Engineer: The target is the Mor transcription activator domain-containing protein from Sphingomonas: MRTRHAPDLVELIGEAAFVRLAEAFGGTRLYIPSKLDPDHEIVEAVGKDAAILLVERLAPDVIKVPLAREIRARHYRARNWSNARIARALQITESGVEKLFRRVPDDAKSSPQLDMFR

The starting nanobody, numbered sequentially, is: QVQLVESGGGLVQAGASLRLSCAASGSTSDFVINEAGWYRQAPGKQRELVAAIEVVIRLTNYADSVKGRFTISRDRAKNMVYLQMNSLKPEDTAVYYCNFYILLGSEFEDSWGQGTQVTVSS

In silico complex, binder last:
Amino acid sequence: MRTRHAPDLVELIGEAAFVRLAEAFGGTRLYIPSKLDPDHEIVEAVGKDAAILLVERLAPDVIKVPLAREIRARHYRARNWSNARIARALQITESGVEKLFRRVPDDAKSSPQLDMFR
Amino acid sequence: QVQLVESGGGLVQAGASLRLSCAASGSTSDFVINEAGWYRQAPGKQRELVAAIEVVIRLTNYADSVKGRFTISRDRAKNMVYLQMNSLKPEDTAVYYCNFYILLGSEFEDSWGQGTQVTVSS
């Protein structure tokens, strides 16, 4: 009972797939069935590879999917999104976005070489 | 390997409309689209975002210069992305590039089209 895997979802499926999971299901309880059809909403959100990992490691189970605003904010800023654009995506204020970035290391912010045309 | 093909560019008069299309083709269906967008580059200028659609969070983003005139849309079944460009101005003259930001395996990747020329004469 105490050996229930408490998922570090980033470690399990990677940051990219985790961002997708949080975008699609953040703030909800998500059932991971023992078998996923290729057109299942989980597969559509995180891709086949990540969905297989979720099934293999967690199914059957209900997981709480975090909103993951800090990781998502880093992801969006790495694409050189403005505070206004990030705020709309996270459904918070621009001031809220600024506060999130005070808690995130500076090296997680967008690099001009990575995203200068966004 | 995802390849993008743009179509619908051309030469038009100011005030006219054009509709750009972007089709994804490639060797695999294992990718998931996170963002689709249109960028443009005029001679001597940097490439700039025109419009983008975030697939999962269902938001659109537009450059201020095109708001109210351009509309991005997506046909999920055909894996197509469109840019409806109304009330075209000479300032809209540029090469327009389609971009998909995809989840492929465990990584996000950008895929770009070759570009399509839009020329708006006064």

Analyst: All structures and binding outcomes here are computed, not measured.

Engineer: In the binder's CDR1, Ile33 makes a backbone hydrogen bond to target Arg20. Could I33V boost binding?

Analyst: No, predicted binding stays about level, so Ile33 is kept. Valine only grazes Arg20, suggesting that bond matters little.

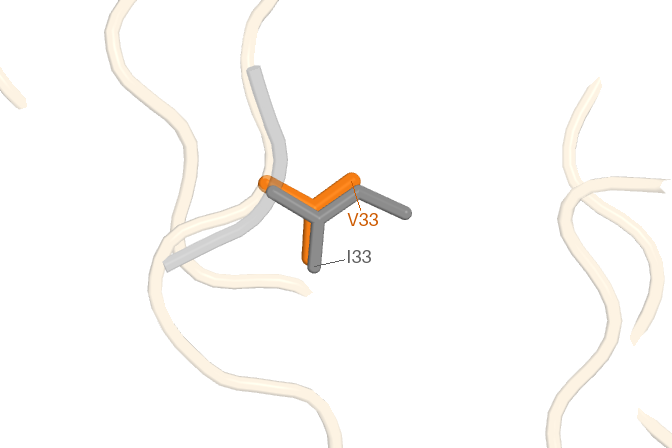
I33V, with the old side chain gray and the new orange; target residues, otherwise blue, are too distant to appear. The close-ups each come from a single predicted structure, whose polar contacts are dashed; the discussion ignores those that don't recur across predictions.

Engineer: Binder Glu35 forms salt bridges with target Arg79 and Arg85, and Leu59 rests against target Arg88 and Ala89. Ser106 grazes target Ala16, while Phe108 covers target Ala16, Arg20 and His75. Is E35Y+L59F+S106T+F108L expected to enhance or reduce affinity?

Analyst: It is expected to reduce it greatly. No reliable pose emerges. Losing Glu35's charge may contribute, but no mutation is isolated.

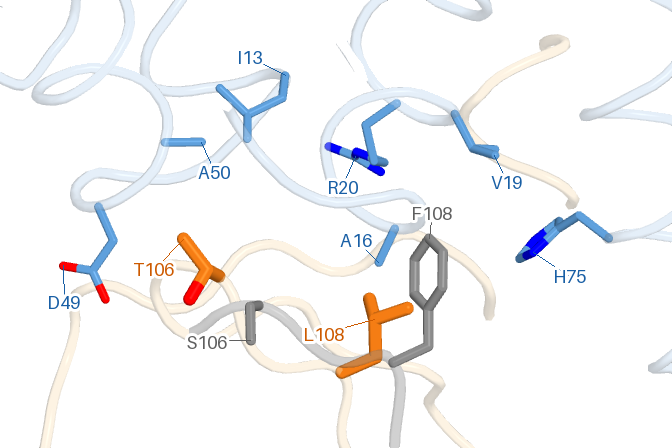
F108L+S106T laid onto the earlier pose, near target Ala16, Arg20 and His75.

Engineer: Judge L59S, which shrinks the CDR2 leucine lying against target Arg88 and Ala89: does binding drop?

Analyst: Yes, predicted binding drops sharply. Serine makes no lasting contact, probably being too short and polar to cover the alanine and the arginine's hydrocarbon stem.

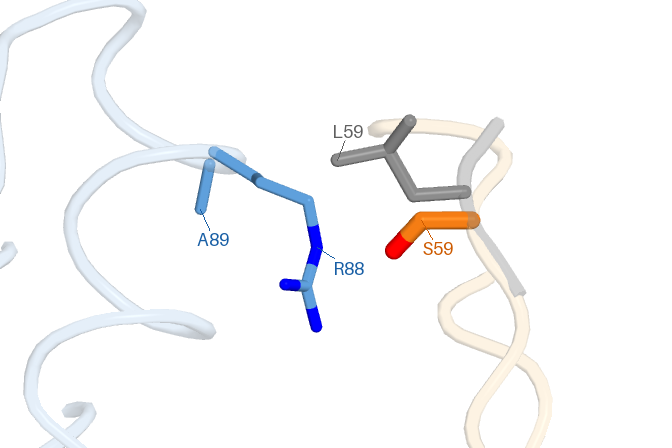
L59S beside target Arg88 and Ala89.

Engineer: Binder Thr60 makes a backbone hydrogen bond to target Arg88. Estimate whether T60I improves, impairs or maintains binding.

Analyst: It is predicted to maintain it, and Thr60 stays. Isoleucine keeps the bond, which presumably needs no particular side chain.

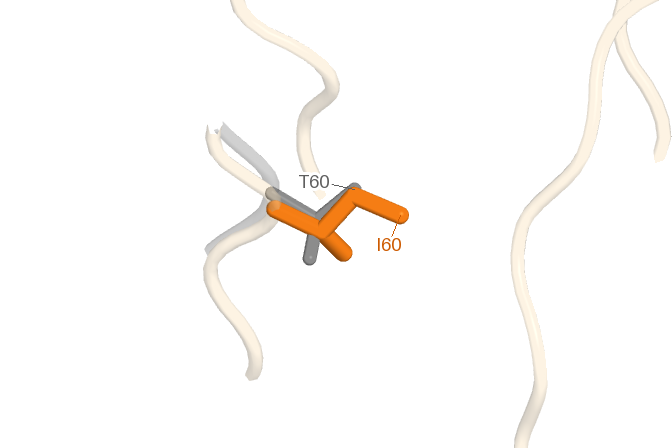
T60I, with no target residue close enough to draw.

Engineer: Binder Ile33 bonds to target Arg20, Val56 touches target Arg20, Glu23 and Ala24, Leu59 meets target Arg88 and Ala89, and Asp110 pairs with target Arg79. Could I33N+V56F+L59M+D110L boost binding?

Analyst: No, it is predicted to reduce binding. Phe56 trades Arg20 for target Ala45 and Met59 adds target Trp81, but Asn33 and Leu110 hold nothing steadily. Binder Glu35 also loses target Arg85, so missing salt bridges may explain the decline.

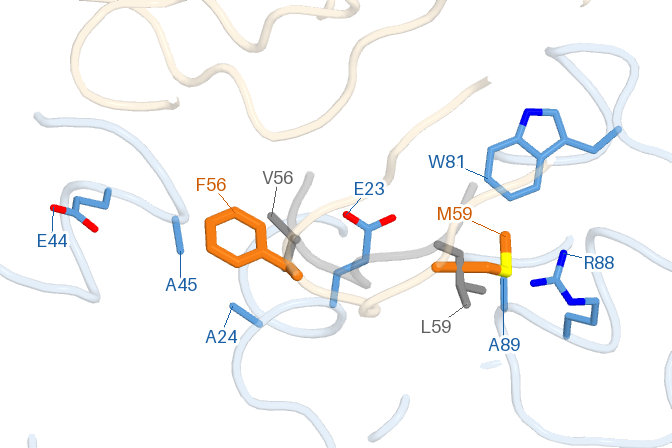
V56F+L59M among target Glu23, Ala24, Ala45, Trp81, Arg88 and Ala89.

Engineer: In CDR3, Phe108 lies against target Ala16, Arg20 and His75. Is F108Y expected to enhance or reduce affinity?

Analyst: It is expected to enhance it, and this becomes the working design. The ring keeps those contacts, while a new hydrogen bond to Ala16's backbone plausibly supplies the gain.

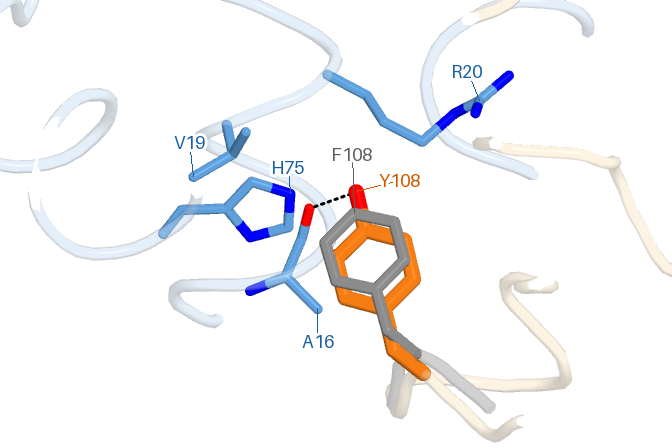
F108Y beside target Ala16, Val19, Arg20 and His75.

Engineer: Binder Asp30 and Ser106 skim target Lys48 and Ala16 respectively, while Tyr101 and Asp110 engage target Arg79. Judge D30L+Y101F+S106M+D110T: does binding drop?

Analyst: Yes, it is predicted to drop. Met106 reaches target Ile13 and Leu53, but Phe101 and Thr110 both release Arg79, which may outweigh the added hydrophobic contact.

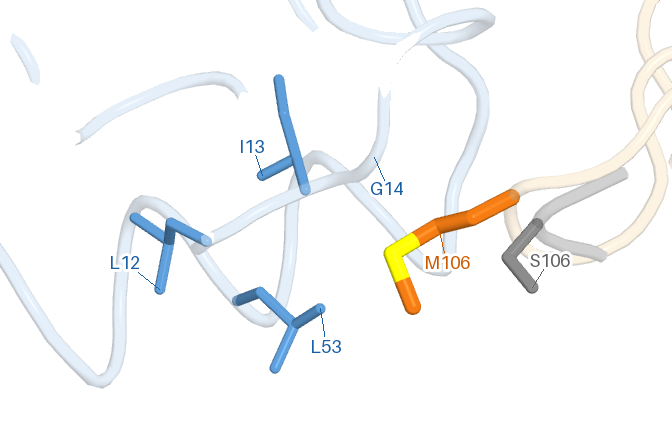
S106M near target Ile13 and Leu53.

Engineer: Binder Glu54 touches target Trp81 near the like-charged target Glu23. Ile57 meets target Glu23 and Ala89, Asn61 target Arg85, and Leu103 target Ala17 and Arg20. Estimate the effect of E54Y+I57H+N61E+L103W.

Analyst: It is predicted to impair binding severely. Three bulky rings might crowd the interface, but without a dependable pose that is conjecture.

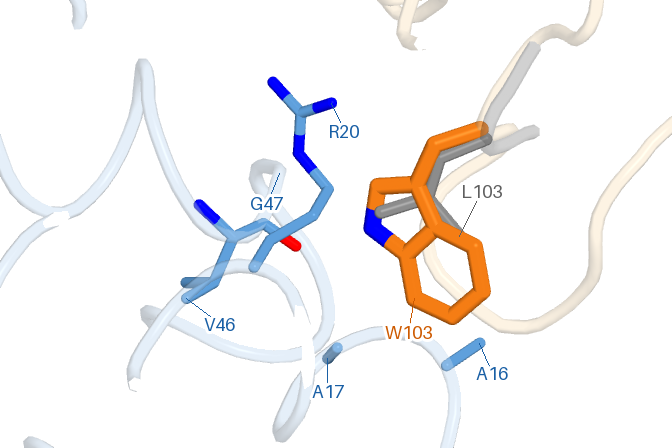
L103W laid onto the earlier pose, near target Ala17, Arg20 and Val46.

Engineer: Binder Tyr108 bonds to target Ala16 and covers it along with target Arg20 and His75. Could Y108V boost binding?

Analyst: No, it is predicted to reduce binding greatly. Valine merely brushes Ala16 and seems too short to span this patch.

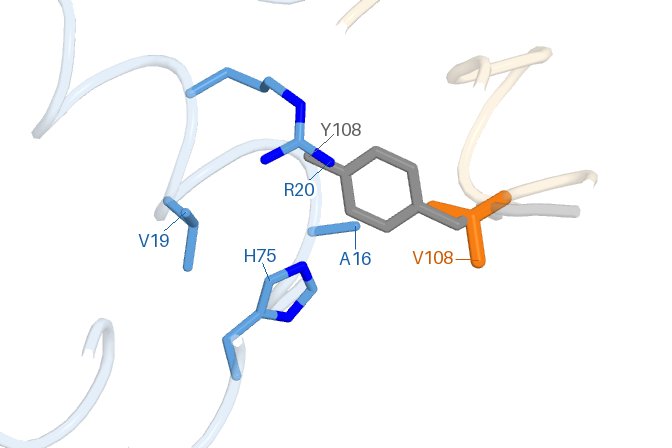
Y108V beside target Ala16, Arg20 and His75.

Engineer: Binder Ile33 bonds to target Arg20, which Asn34 only grazes. Val56 touches target Glu23 and Ala24, and Ile57 target Glu23 and Ala89. Is I33V+N34V+V56I+I57L expected to enhance or reduce affinity?

Analyst: It is expected to enhance it, and all four enter the working design. Val33 loses the bond, but Val34 settles against Arg20, Ile56 adds target Arg20 and Ala45, and Leu57 keeps both partners. Fuller nonpolar packing probably helps, though no single mutation can take the credit.

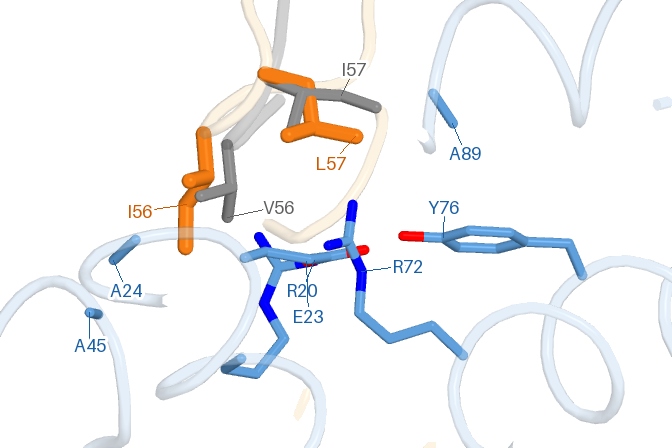
V56I+I57L among target Arg20, Glu23, Ala24, Ala45 and Ala89.

Engineer: Binder Glu35 pairs with target Arg79 and Arg85, and Ile56 covers the patch around target Ala24. Tyr101 touches target His75 and Arg79, and Asp110 now pairs with target Arg118. Judge E35F+I56Y+Y101I+D110Q: does binding drop?

Analyst: Yes, modelled binding drops steeply, and the pose changes. Phe35 and Ile101 land around target Tyr31, Gln110 bonds to target Met1 and Asp61, and Tyr56 has no stable partner. Removing both acids may unmoor the binder from its arginine-rich site.

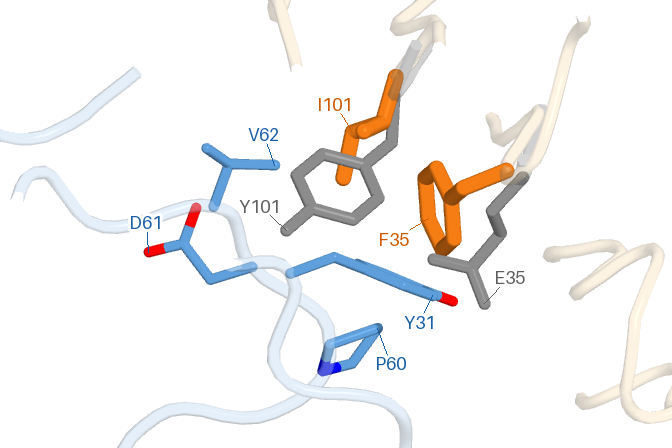
Y101I+E35F, with the old binder laid onto the new pose, near target Tyr31, Pro60, Asp61 and Val62.

Engineer: Binder Thr60 still bonds to target Arg88. Estimate whether T60I improves, impairs or maintains binding in this working design.

Analyst: It is expected to maintain it, so threonine stays. The backbone bond again survives, suggesting this side chain contributes little.

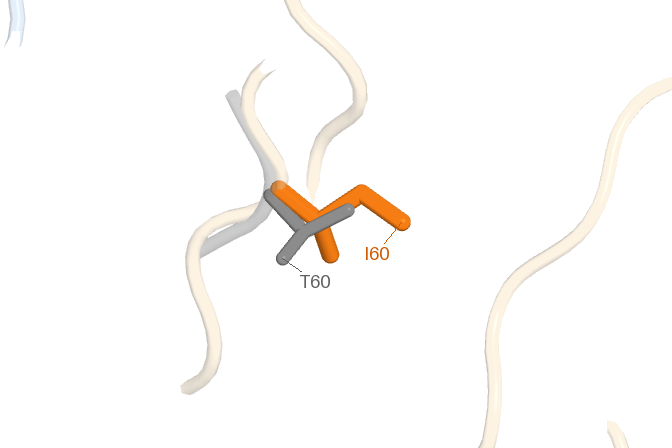
T60I, with no target residue near enough to show.

Engineer: Binder Val32 skims target residues 43 to 47, and Glu54 pairs with target Arg20. Tyr101 meets target His75 and Arg79, and Leu103 target Ala17 and Val46. Could V32I+E54D+Y101N+L103W boost binding?

Analyst: No, it is predicted to weaken binding greatly, leaving no trustworthy pose. Both steps containing Trp103 fare badly, hinting at excess bulk, but neither isolates it.

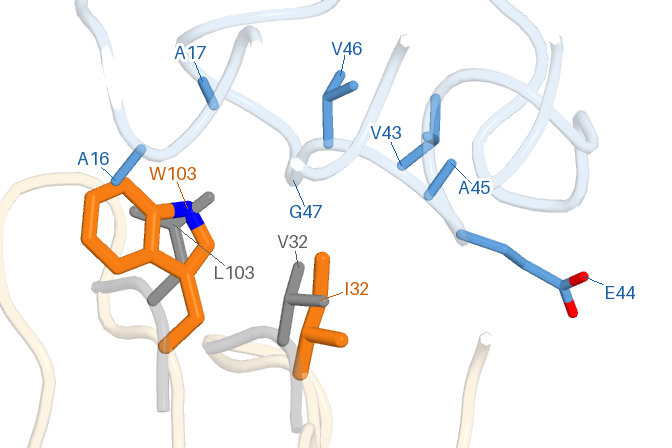
V32I+L103W near target Ala16, Ala17, Ala45 and Val46.

Engineer: Binder Tyr108 still bonds to target Ala16 and touches target Arg20 and His75. Is Y108L expected to enhance or reduce affinity?

Analyst: It is expected to do neither, and tyrosine stays. Leucine packs against Ala16 alone, so the ring and hydrogen bond appear dispensable in this design. Its longer reach than valine may help, though the contacts don't fully explain the tolerance.

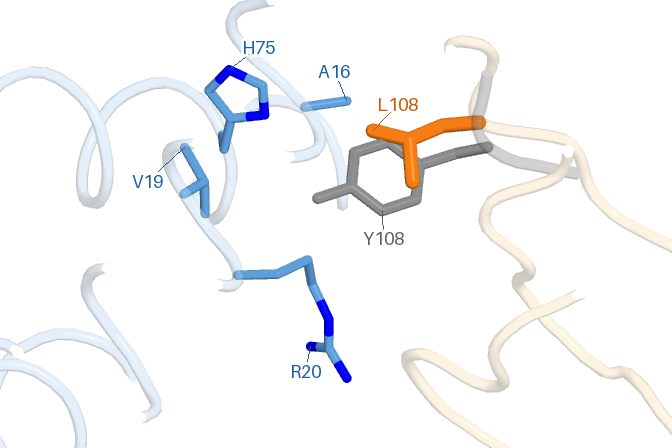
Y108L beside target Ala16, Arg20 and His75.

Engineer: In CDR3, Leu103 rests on target Ala17 and Val46. Judge L103I: does binding drop?

Analyst: Yes, predicted binding drops. Isoleucine shifts to target Ala16 and Arg20, and binder Tyr108's hydrogen bond moves from Ala16 to target His75. Branching nearer the backbone probably fits this spot less well.

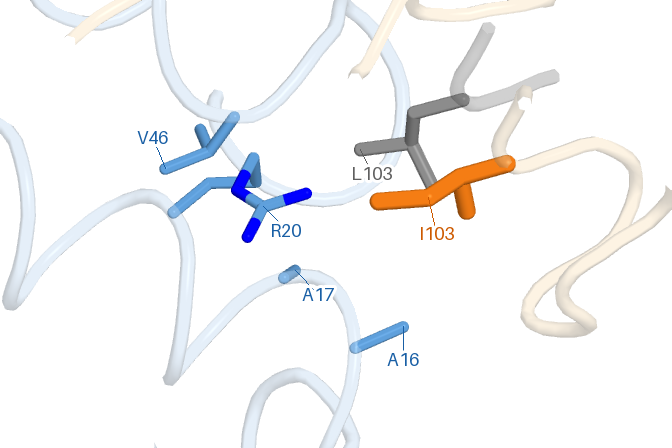
L103I among target Ala16, Ala17, Arg20 and Val46.

Engineer: In CDR2, Ile56 contacts target Arg20, Glu23, Ala24 and Ala45. Estimate the effect of I56H.

Analyst: It is expected to impair binding. Histidine gains a hydrogen bond to target Glu44's backbone but leaves Arg20, suggesting that aliphatic packing is worth more here.

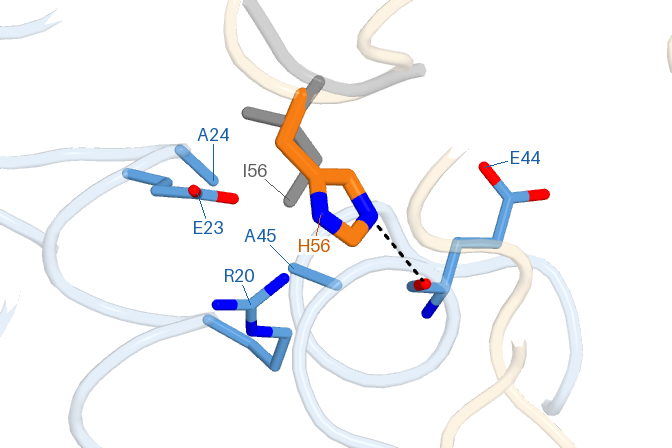
I56H among target Arg20, Glu23, Ala24, Glu44 and Ala45.

Engineer: Binder Leu57 lies against target Glu23 and Ala89. Could L57R boost binding?

Analyst: No, it is predicted to reduce binding drastically, and no convincing pose appears. Although arginine could pair with Glu23, it may be too long, or be repelled by nearby target Arg72.

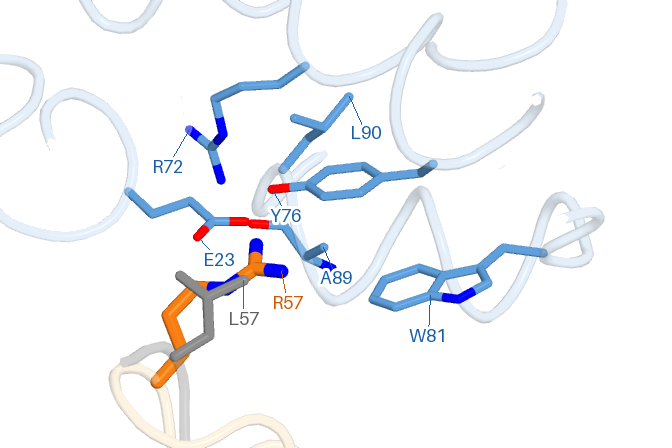
L57R laid onto the earlier pose, near target Glu23, Arg72, Tyr76 and Ala89.

Engineer: Binder Glu54 forms a salt bridge with target Arg20, touches target Trp81 and sits near target Glu23. Is E54A expected to enhance or reduce affinity?

Analyst: It is expected to enhance it, and Ala54 joins the working design. Alanine keeps the Trp81 contact, binder Val32 gains target Ala45 and Val46, and binder Asn99 bonds to target Arg79. Relieving repulsion from Glu23 plausibly outweighs the lost salt bridge.

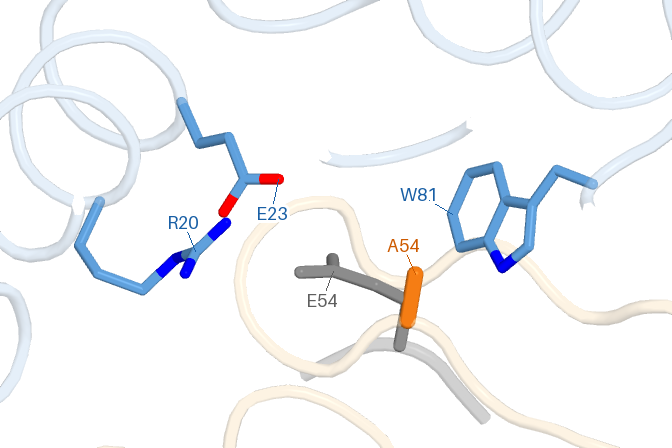
E54A beside target Arg20, Glu23 and Trp81.

Engineer: Which design is best overall?

Analyst: The one carrying I33V+N34V+E54A+V56I+I57L+F108Y, predicted to bind far better than the start: QVQLVESGGGLVQAGASLRLSCAASGSTSDFVVVEAGWYRQAPGKQRELVAAIAVILRLTNYADSVKGRFTISRDRAKNMVYLQMNSLKPEDTAVYYCNFYILLGSEYEDSWGQGTQVTVSS

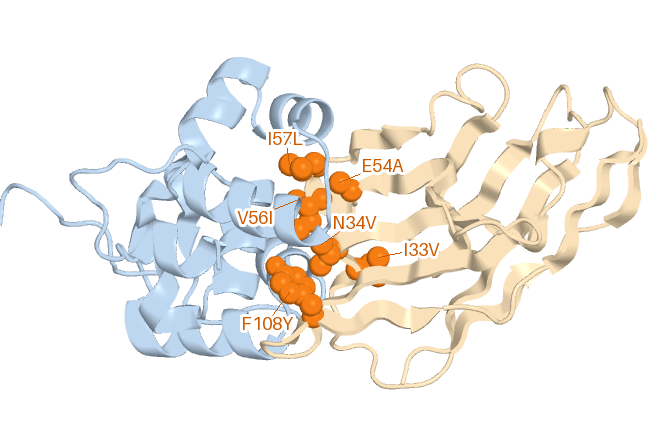
The final complex, with the target pale blue, the binder pale orange and the changed side chains as orange spheres.

Engineer: What does this target want from a binder?

Analyst: The predictions favor aliphatic side chains against its alanines and the stems of its charged residues: Val34 on target Arg20, Ile56 and Leu57 around target Glu23, Leu59 on target Ala89, and Leu103 on target Ala16 and Ala17. Binder position 108 suits tyrosine or leucine, and 54 suits small, neutral alanine.

They also favor keeping binder Glu35, Tyr101 and Asp110 around target Arg79, with Glu35 also reaching target Arg85, although these three change only in combinations. Binder positions 33 and 60 tolerate the swaps tried.

They disfavor serine at binder position 59, valine at 108, histidine at 56, arginine at 57, isoleucine at 103 and, less certainly, several new bulky rings at once.